# A nanobody against an Hpt domain-containing protein

Our target is an Hpt domain-containing protein from Aestuariicella hydrocarbonica.

Target sequence: MQSAVLEEFRRCADPYVEELSVAIAGQDRSGVRALAHKLKSSCRAIGASALGDQCEVLEQLAEDGSWDKLQALELRVQLLMAKVIEAIDAVVDA

Starting nanobody, numbered sequentially along the chain: QVQLQESGGGLVQAGGSLRLSCAASGSVTSDNLMGWYRQAPGKQREFVAISLSRSTISAGSVKGRFTISRDNAKNTVYLQMNSLEPEDTAVYYCNVVTDSAPYWGQGTQVTVSA

The predicted pose of the binder on its target:
Amino acid sequence: MQSAVLEEFRRCADPYVEELSVAIAGQDRSGVRALAHKLKSSCRAIGASALGDQCEVLEQLAEDGSWDKLQALELRVQLLMAKVIEAIDAVVDA
Amino acid sequence: QVQLQESGGGLVQAGGSLRLSCAASGSVTSDNLMGWYRQAPGKQREFVAISLSRSTISAGSVKGRFTISRDNAKNTVYLQMNSLEPEDTAVYYCNVVTDSAPYWGQGTQVTVSA
């Protein structure tokens, strides 16, 4: 896996998290779906399967899920994103 | 069960600094996410920053001014807030996300006067 692809994912992670938080807080279902789809694709590019799977669940529930469920899924995505970022940092620093 | 206690809030003049602390007790480890959110009157709660054991993610509006840090031995997360502006006035909430549930603190007030 190329360092450049990992560094691009790392650079985009903070805006993704912020934008998702804004969409959830603003109850913007189509925004949630679009962000989840985009992050899922980025996860596939780096092999982050667990995060990608959670993004797929979030994407599937964006239009019909309760806001309690969507908020819980957002927090799960944040946890998994932080784990991916930590793994990227470990590889880049090595 | 996780209990959270925020501290360090207060009144400060624009351009000033504050350091917020949040101590977590109970079933918390360095593999659990800790973070800061804020809510101004009449607005929705806003993401500020989160930290796992070593990694951090922060909102663009606070980058360069706020720094999240963590003492994993004490299960304590900090938010160093510099160059404060009146728009930063809010109740700041700590949270912890474990595998089983999120937990929220009661909040600490930060007021930035012009």

Every structure and binding effect we discuss comes from computation rather than experiment.

## The CDR1 and CDR2 loops

We begin with two swaps, L33N in CDR1 and T56Y in CDR2, which together are predicted to impair binding. The binder's L33 rests against the target's Q78 and L79. Asparagine still reaches L79, but trades the packing on Q78 for a hydrogen bond to its backbone. Y56 keeps threonine's backbone hydrogen bond to the target's R10, while the neighbouring binder residues R54 and S55 change their hydrogen bonding. Losing a nonpolar surface at 33 may be costly, but we cannot separate the two swaps. The starting design remains our parent sequence, the best so far, on which the next step builds.

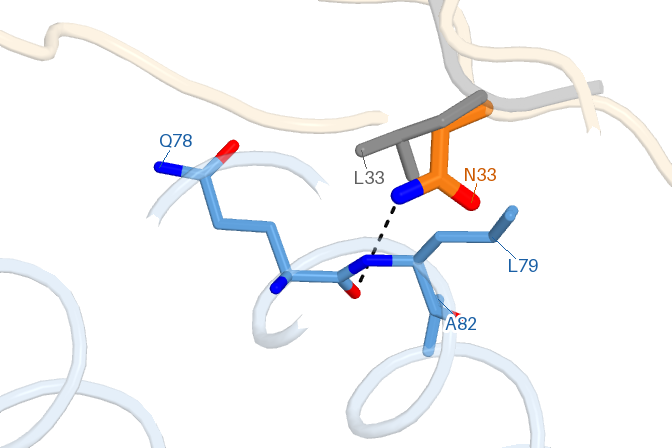
L33N beside the target's Q78, L79 and A82, with the old side chain gray, the new one orange and target residues blue. The close-ups each come from a single predicted structure, whose polar contacts are dashed; the description keeps to bonds found in a majority of the models.

Next comes S55H in CDR2, and it is inferior by the score. Serine hydrogen bonds to the backbone of the target's A82 and lies against I85 and E86. Histidine gives up the A82 bond and forms others, to the target's D14 and E86. Further along the loop, though, the binder's I57, S58 and A59 each lose a contact. The ring probably needs more room than this site offers, and we keep serine.

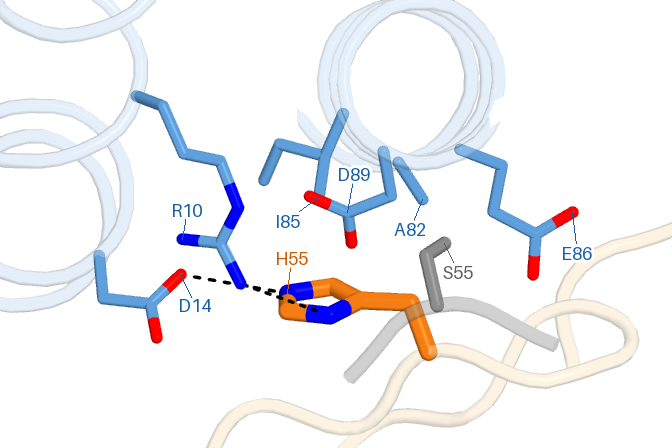
S55H among the target's D14, A82, I85 and E86.

Now take L52S with S55G, both in CDR2. The pair is expected to be a much weaker binder, and no reliable pose emerges. In the parent, L52 covers the target's A82, K83 and E86, with S55 on the same helix. Shrinking both plausibly strips away too much surface, and glycine may also loosen the loop. Neither swap is kept.

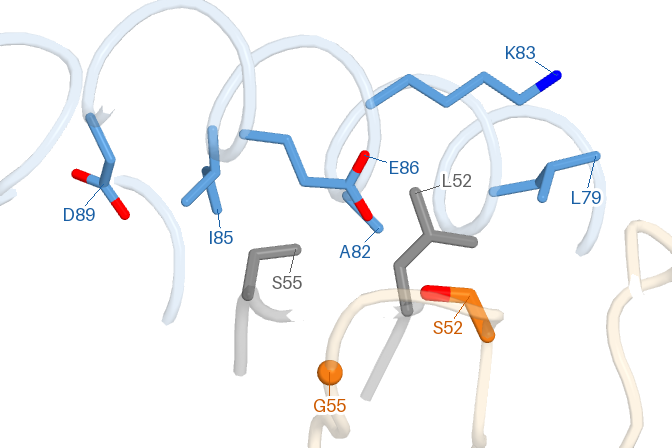
L52S and S55G near the target's A82, K83, I85 and E86.

## The CDR3 loop

In CDR3, T98W is predicted to be strongly deleterious. Threonine only grazes the target's R76, yet with tryptophan the complex cannot be modelled with confidence. So slight a contact does not explain the result, although a large ring might disturb the loop's shape. Threonine stays.

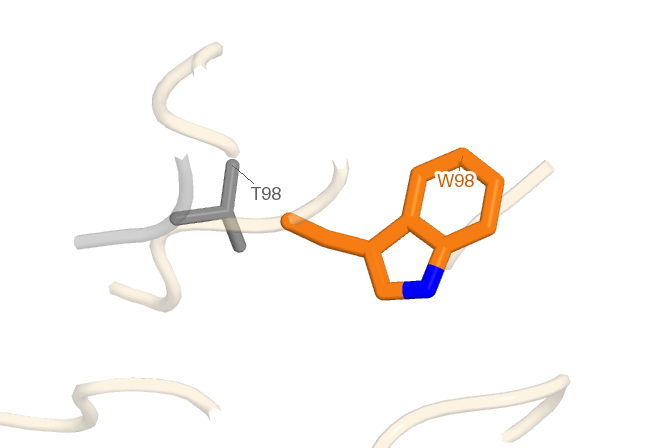
T98W, with no target residue near enough to be drawn.

One position earlier, V97I is also far inferior by the score. The binder's valine sits against the target's L75, a nonpolar pairing that isoleucine would seem to suit. But the variant has no dependable pose, which suggests little space for even one extra carbon. We are still on the starting sequence.

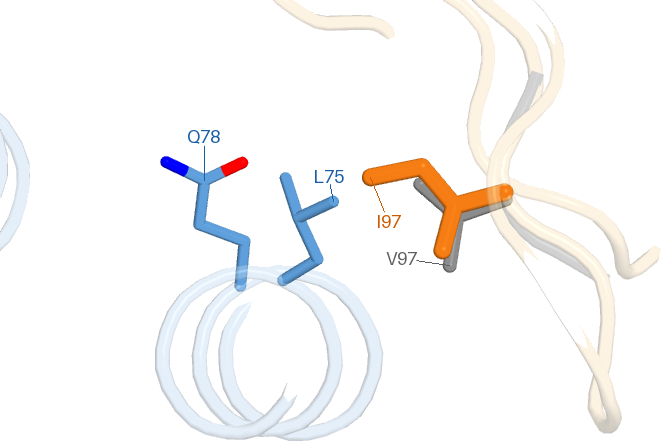
V97I, laid onto the parent's pose, beside the target's L75 and Q78.

## Around the target's K83 and E86

Back in CDR2, L52R together with S53R is predicted to improve binding. R52 preserves leucine's packing on the target's A82 and K83 and adds a salt bridge to E86. R53 replaces serine's hydrogen bond to that same glutamate with another salt bridge, and packs against it too.

Notice the costs: R52 brings positive charge close to the target's K83, and the binder's R54 and S55 each lose a hydrogen bond. The pairing with E86 apparently outweighs them, though we cannot say which arginine matters more. Both go into the new parent sequence.

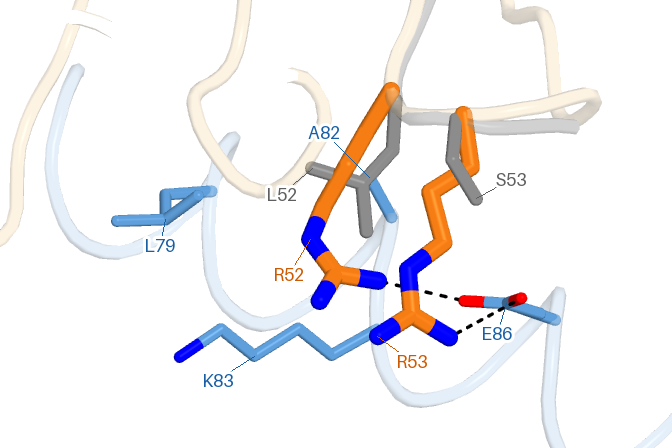
L52R and S53R with the target's A82, K83 and E86.

## The nonpolar face and its edges

This step combines L33I in CDR1 with I57V in CDR2, and the result is predicted to impair binding severely. In the parent, L33 meets the target's Q78 and L79, while I57 spans D14, V17, M81 and I85. Both swaps look conservative, yet the pose becomes uncertain. Moving a branch at 33 or removing a carbon at 57 could spoil a close fit, and we drop both without knowing which is responsible.

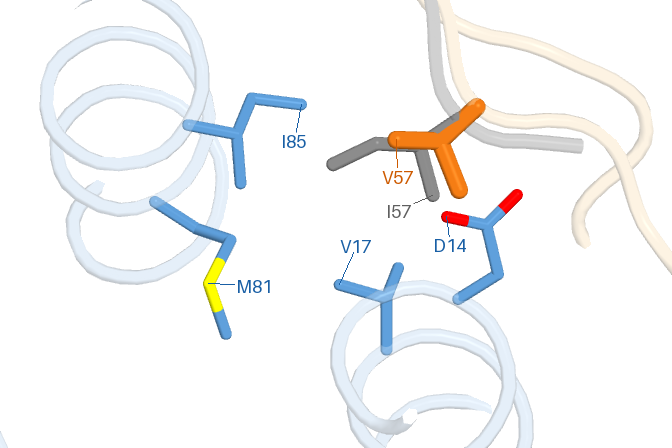
I57V, laid onto the parent's pose, near the target's D14, V17, M81 and I85.

With V97I and D99L in CDR3, we expect a far weaker binder. Here the parent's V97 touches the target's L75 and L79, and D99 forms salt bridges with R76 and K83. Leucine cannot replace those charge pairs, and no convincing pose is found. However, V97I alone had a similar effect on the earlier parent, so we cannot pin this on the lost aspartate. The parent is unchanged.

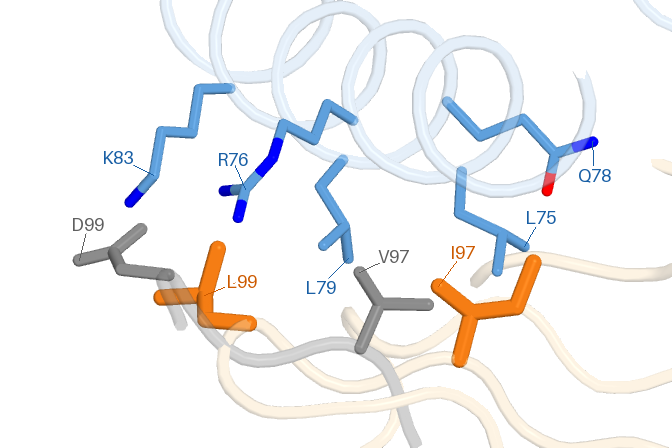
V97I and D99L by the target's L75, R76, L79 and K83.

What about I57D in CDR2? It is predicted to be highly deleterious, and again the binder cannot be placed reliably. Aspartate would put a negative charge where isoleucine covers the target's nonpolar V17, M81 and I85, right next to the acidic D14. Lost packing and charge repulsion are both likely, and isoleucine stays.

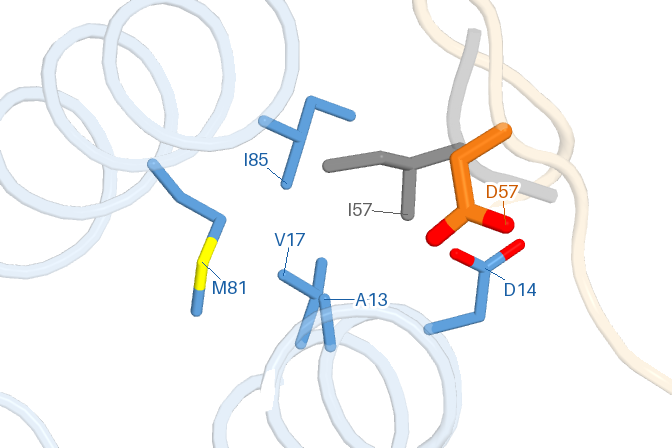
I57D, laid onto the parent's pose, among the target's D14, V17, M81 and I85.

Then S55T, in the same loop, is predicted to be beneficial. In this parent, serine packs only against the target's I85, whereas threonine reaches both I85 and A82. Its added methyl group seems to fill a small nonpolar gap without the crowding we suspected for histidine. We carry T55 forward.

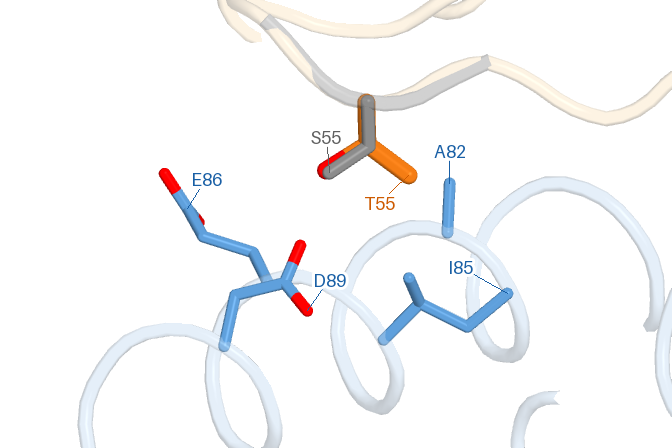
S55T beside the target's A82, I85 and E86.

At the start of CDR2, I50V is superior by the score. Isoleucine presses against the target's Q78, and valine hardly reaches it. Meanwhile the binder's I57 gains a contact with the target's A82. So a residue can touch less and the design fare better, perhaps because the trimmed side chain lets the loop settle closer. V50 joins the parent sequence.

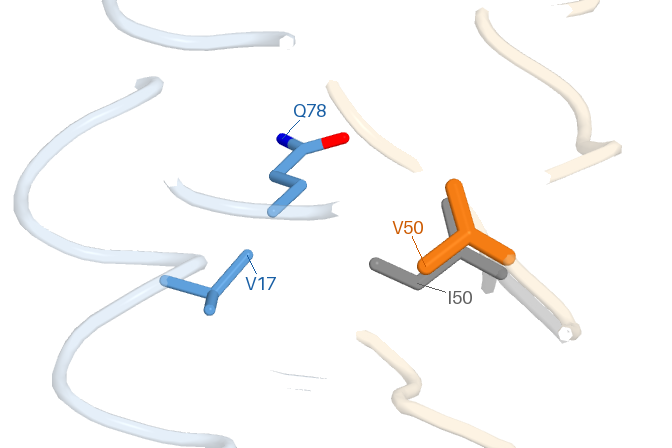
I50V near the target's V17 and Q78.

N95T, at the base of CDR3, is predicted to be neutral. Both side chains just brush the target's L75. Elsewhere the binder's Y37 gains a hydrogen bond to the target's E74, and its D99 loses the salt bridge to K83, changes that may offset each other. We leave asparagine in place.

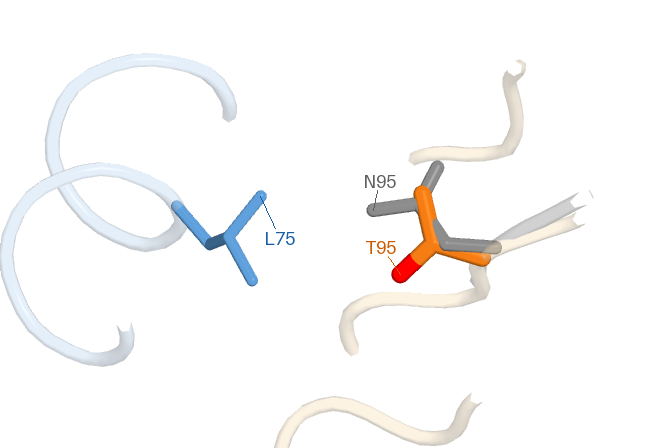
N95T next to the target's L75.

## CDR1, CDR2 and the framework contacts

At the far end of CDR2, A59I is expected to give a much weaker binder. Alanine and isoleucine both lie against the target's E18, so the extra bulk finds no new partner. In the binder's framework, F47 loses its contact with that glutamate, and Q44 loses its hydrogen bond to the backbone of the target's A25. The larger side chain may prop the framework away from the helix, and alanine is retained.

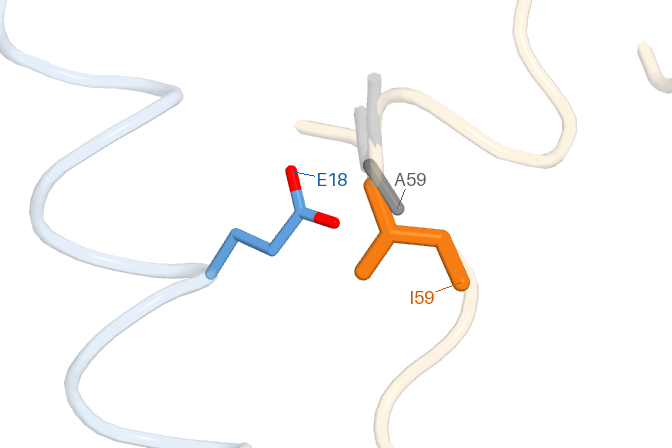
A59I against the target's E18.

Pairing L33K in CDR1 with V50I in CDR2 is inferior by the score, and the binder adopts a different pose. K33 leaves leucine's partners, the target's Q78 and L79, for E74 and L75, making a salt bridge to E74 and a backbone hydrogen bond to Q71. Position 50 goes from skimming the target's Q78 to packing on L75. A new salt bridge, then, need not make a better design. Because V50I also undoes an earlier gain, we cannot blame lysine alone, and neither swap is adopted.

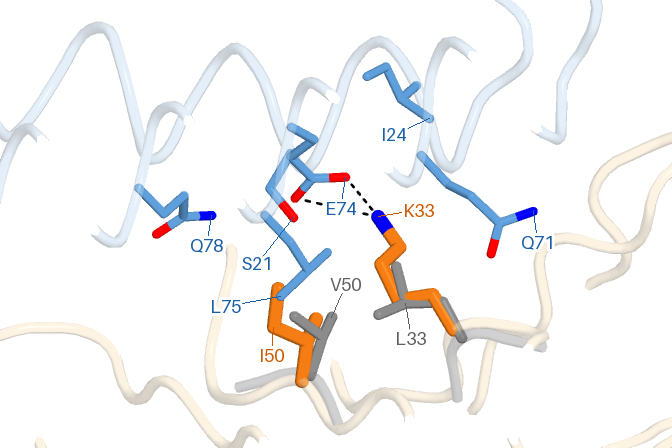
L33K and V50I, with the old binder laid onto the new pose, near the target's Q71, E74, L75 and Q78.

Two threonines in CDR2, I57T and A59T, are predicted to impair binding greatly. By now the parent's I57 touches the target's D14, V17, M81, A82 and I85, and T57 exchanges all that packing for a hydrogen bond to D14. T59 scarcely meets the target's E18, where alanine sat in contact. The framework's F47 also loses the target's V17 and E18, and Q44 loses its bond to A25. Either swap could contribute, so we leave both behind.

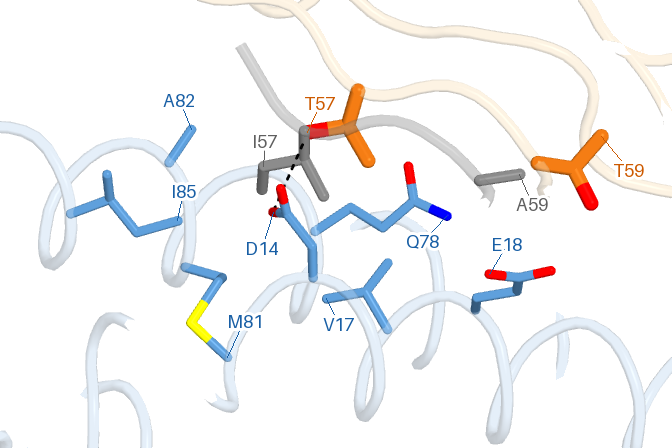
I57T and A59T with the target's D14, V17, E18, M81 and I85.

On its own, I57R is far inferior by the score. Arginine forms a salt bridge with the target's D14, hydrogen bonds to Q78 and still touches M81, but it abandons V17, A82 and I85. In the framework, Y37 shifts its hydrogen bond from the target's Q78 to E74, and Q44 and F47 lose their hold on A25 and V17. As with aspartate, charge seems a poor substitute for a well-fitted nonpolar side chain. We keep I57.

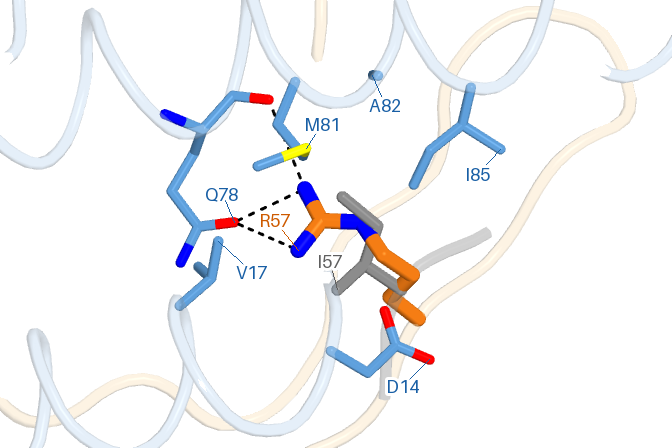
I57R among the target's D14, V17, Q78, M81, A82 and I85.

Nearby in CDR2, T55L is predicted to be strongly deleterious. Leucine touches the same target residues as threonine, A82 and I85, so the differences lie elsewhere. The binder's I57 loses the target's M81, F47 loses E18, and Q44 no longer bonds to A25. Taken with histidine, this suggests a site that fits threonine but is wedged open by larger residues. T55 remains.

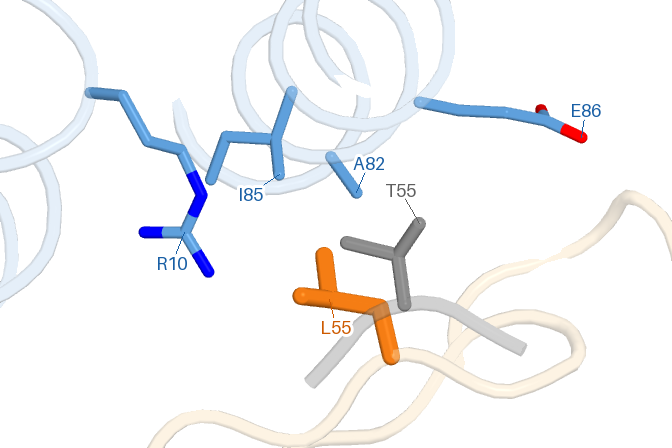
T55L beside the target's A82, I85 and E86.

In CDR1, L33V is expected to be a weaker binder. Valine keeps leucine's contact with the target's L79 but falls short of Q78, and the binder's I57 loses the target's A82. The framework's R45 gains a salt bridge to the target's E74, which apparently does not compensate. Leucine's reach seems to matter, and the parent stands.

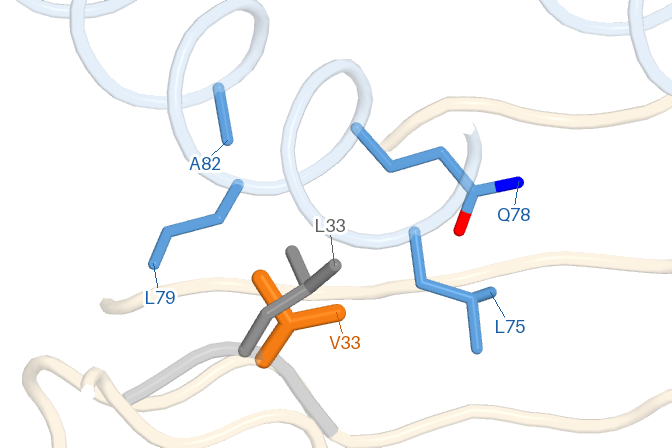
L33V near the target's Q78, L79 and A82.

For T56I in CDR2, the predicted effect is neutral. Threonine is at the fringe of the target's D14, and isoleucine makes only glancing contact with R10 and D14. Neither side chain appears to contribute much, and we stay with threonine.

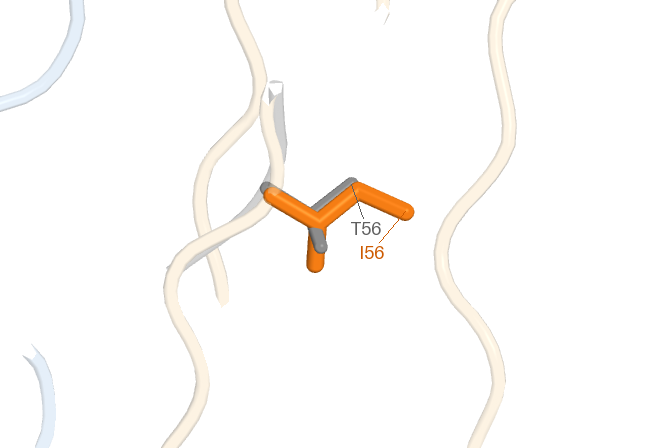
T56I, with no target residue close enough to be shown.

## The whole interface

The best design carries I50V, L52R, S53R and S55T, all in CDR2. It is predicted to bind far better than the starting nanobody, and its interface is modelled with confidence.

Final sequence: QVQLQESGGGLVQAGGSLRLSCAASGSVTSDNLMGWYRQAPGKQREFVAVSRRRTTISAGSVKGRFTISRDNAKNTVYLQMNSLEPEDTAVYYCNVVTDSAPYWGQGTQVTVSA

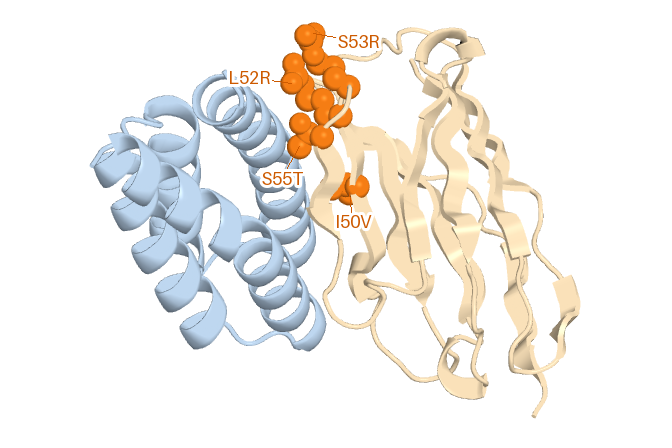
The final complex, with the target pale blue, the binder pale orange and the side chains that differ from the start as orange spheres.

So what does this target want? The predictions favor a close nonpolar fit against its helices, with complementary charges at the edge. At the centre they favor isoleucine at binder position 57, covering the target's V17, M81, A82 and I85. They also favor leucine at 33 against the target's Q78 and L79, and valine at 97 against L75 and L79.

At the edge, the predictions favor arginines at 52 and 53, tested only as a pair, facing the target's E86. The modelled interface also pairs the binder's D99 with the target's K83, and its K63 with D14. The framework residues Y37, F47 and Q44 hold the target's Q78, the patch from V17 to S21, and A25, respectively, although no swap tests them directly.

Elsewhere the predictions favor small side chains: valine at 50, threonine at 55 and alanine at 59. Positions 56 and 95 tolerate the single swaps tried. What they disfavor is extra bulk at 55, 59, 97 or 98, charge at 57, a shorter side chain at 33, and new polar contacts gained at the expense of existing packing.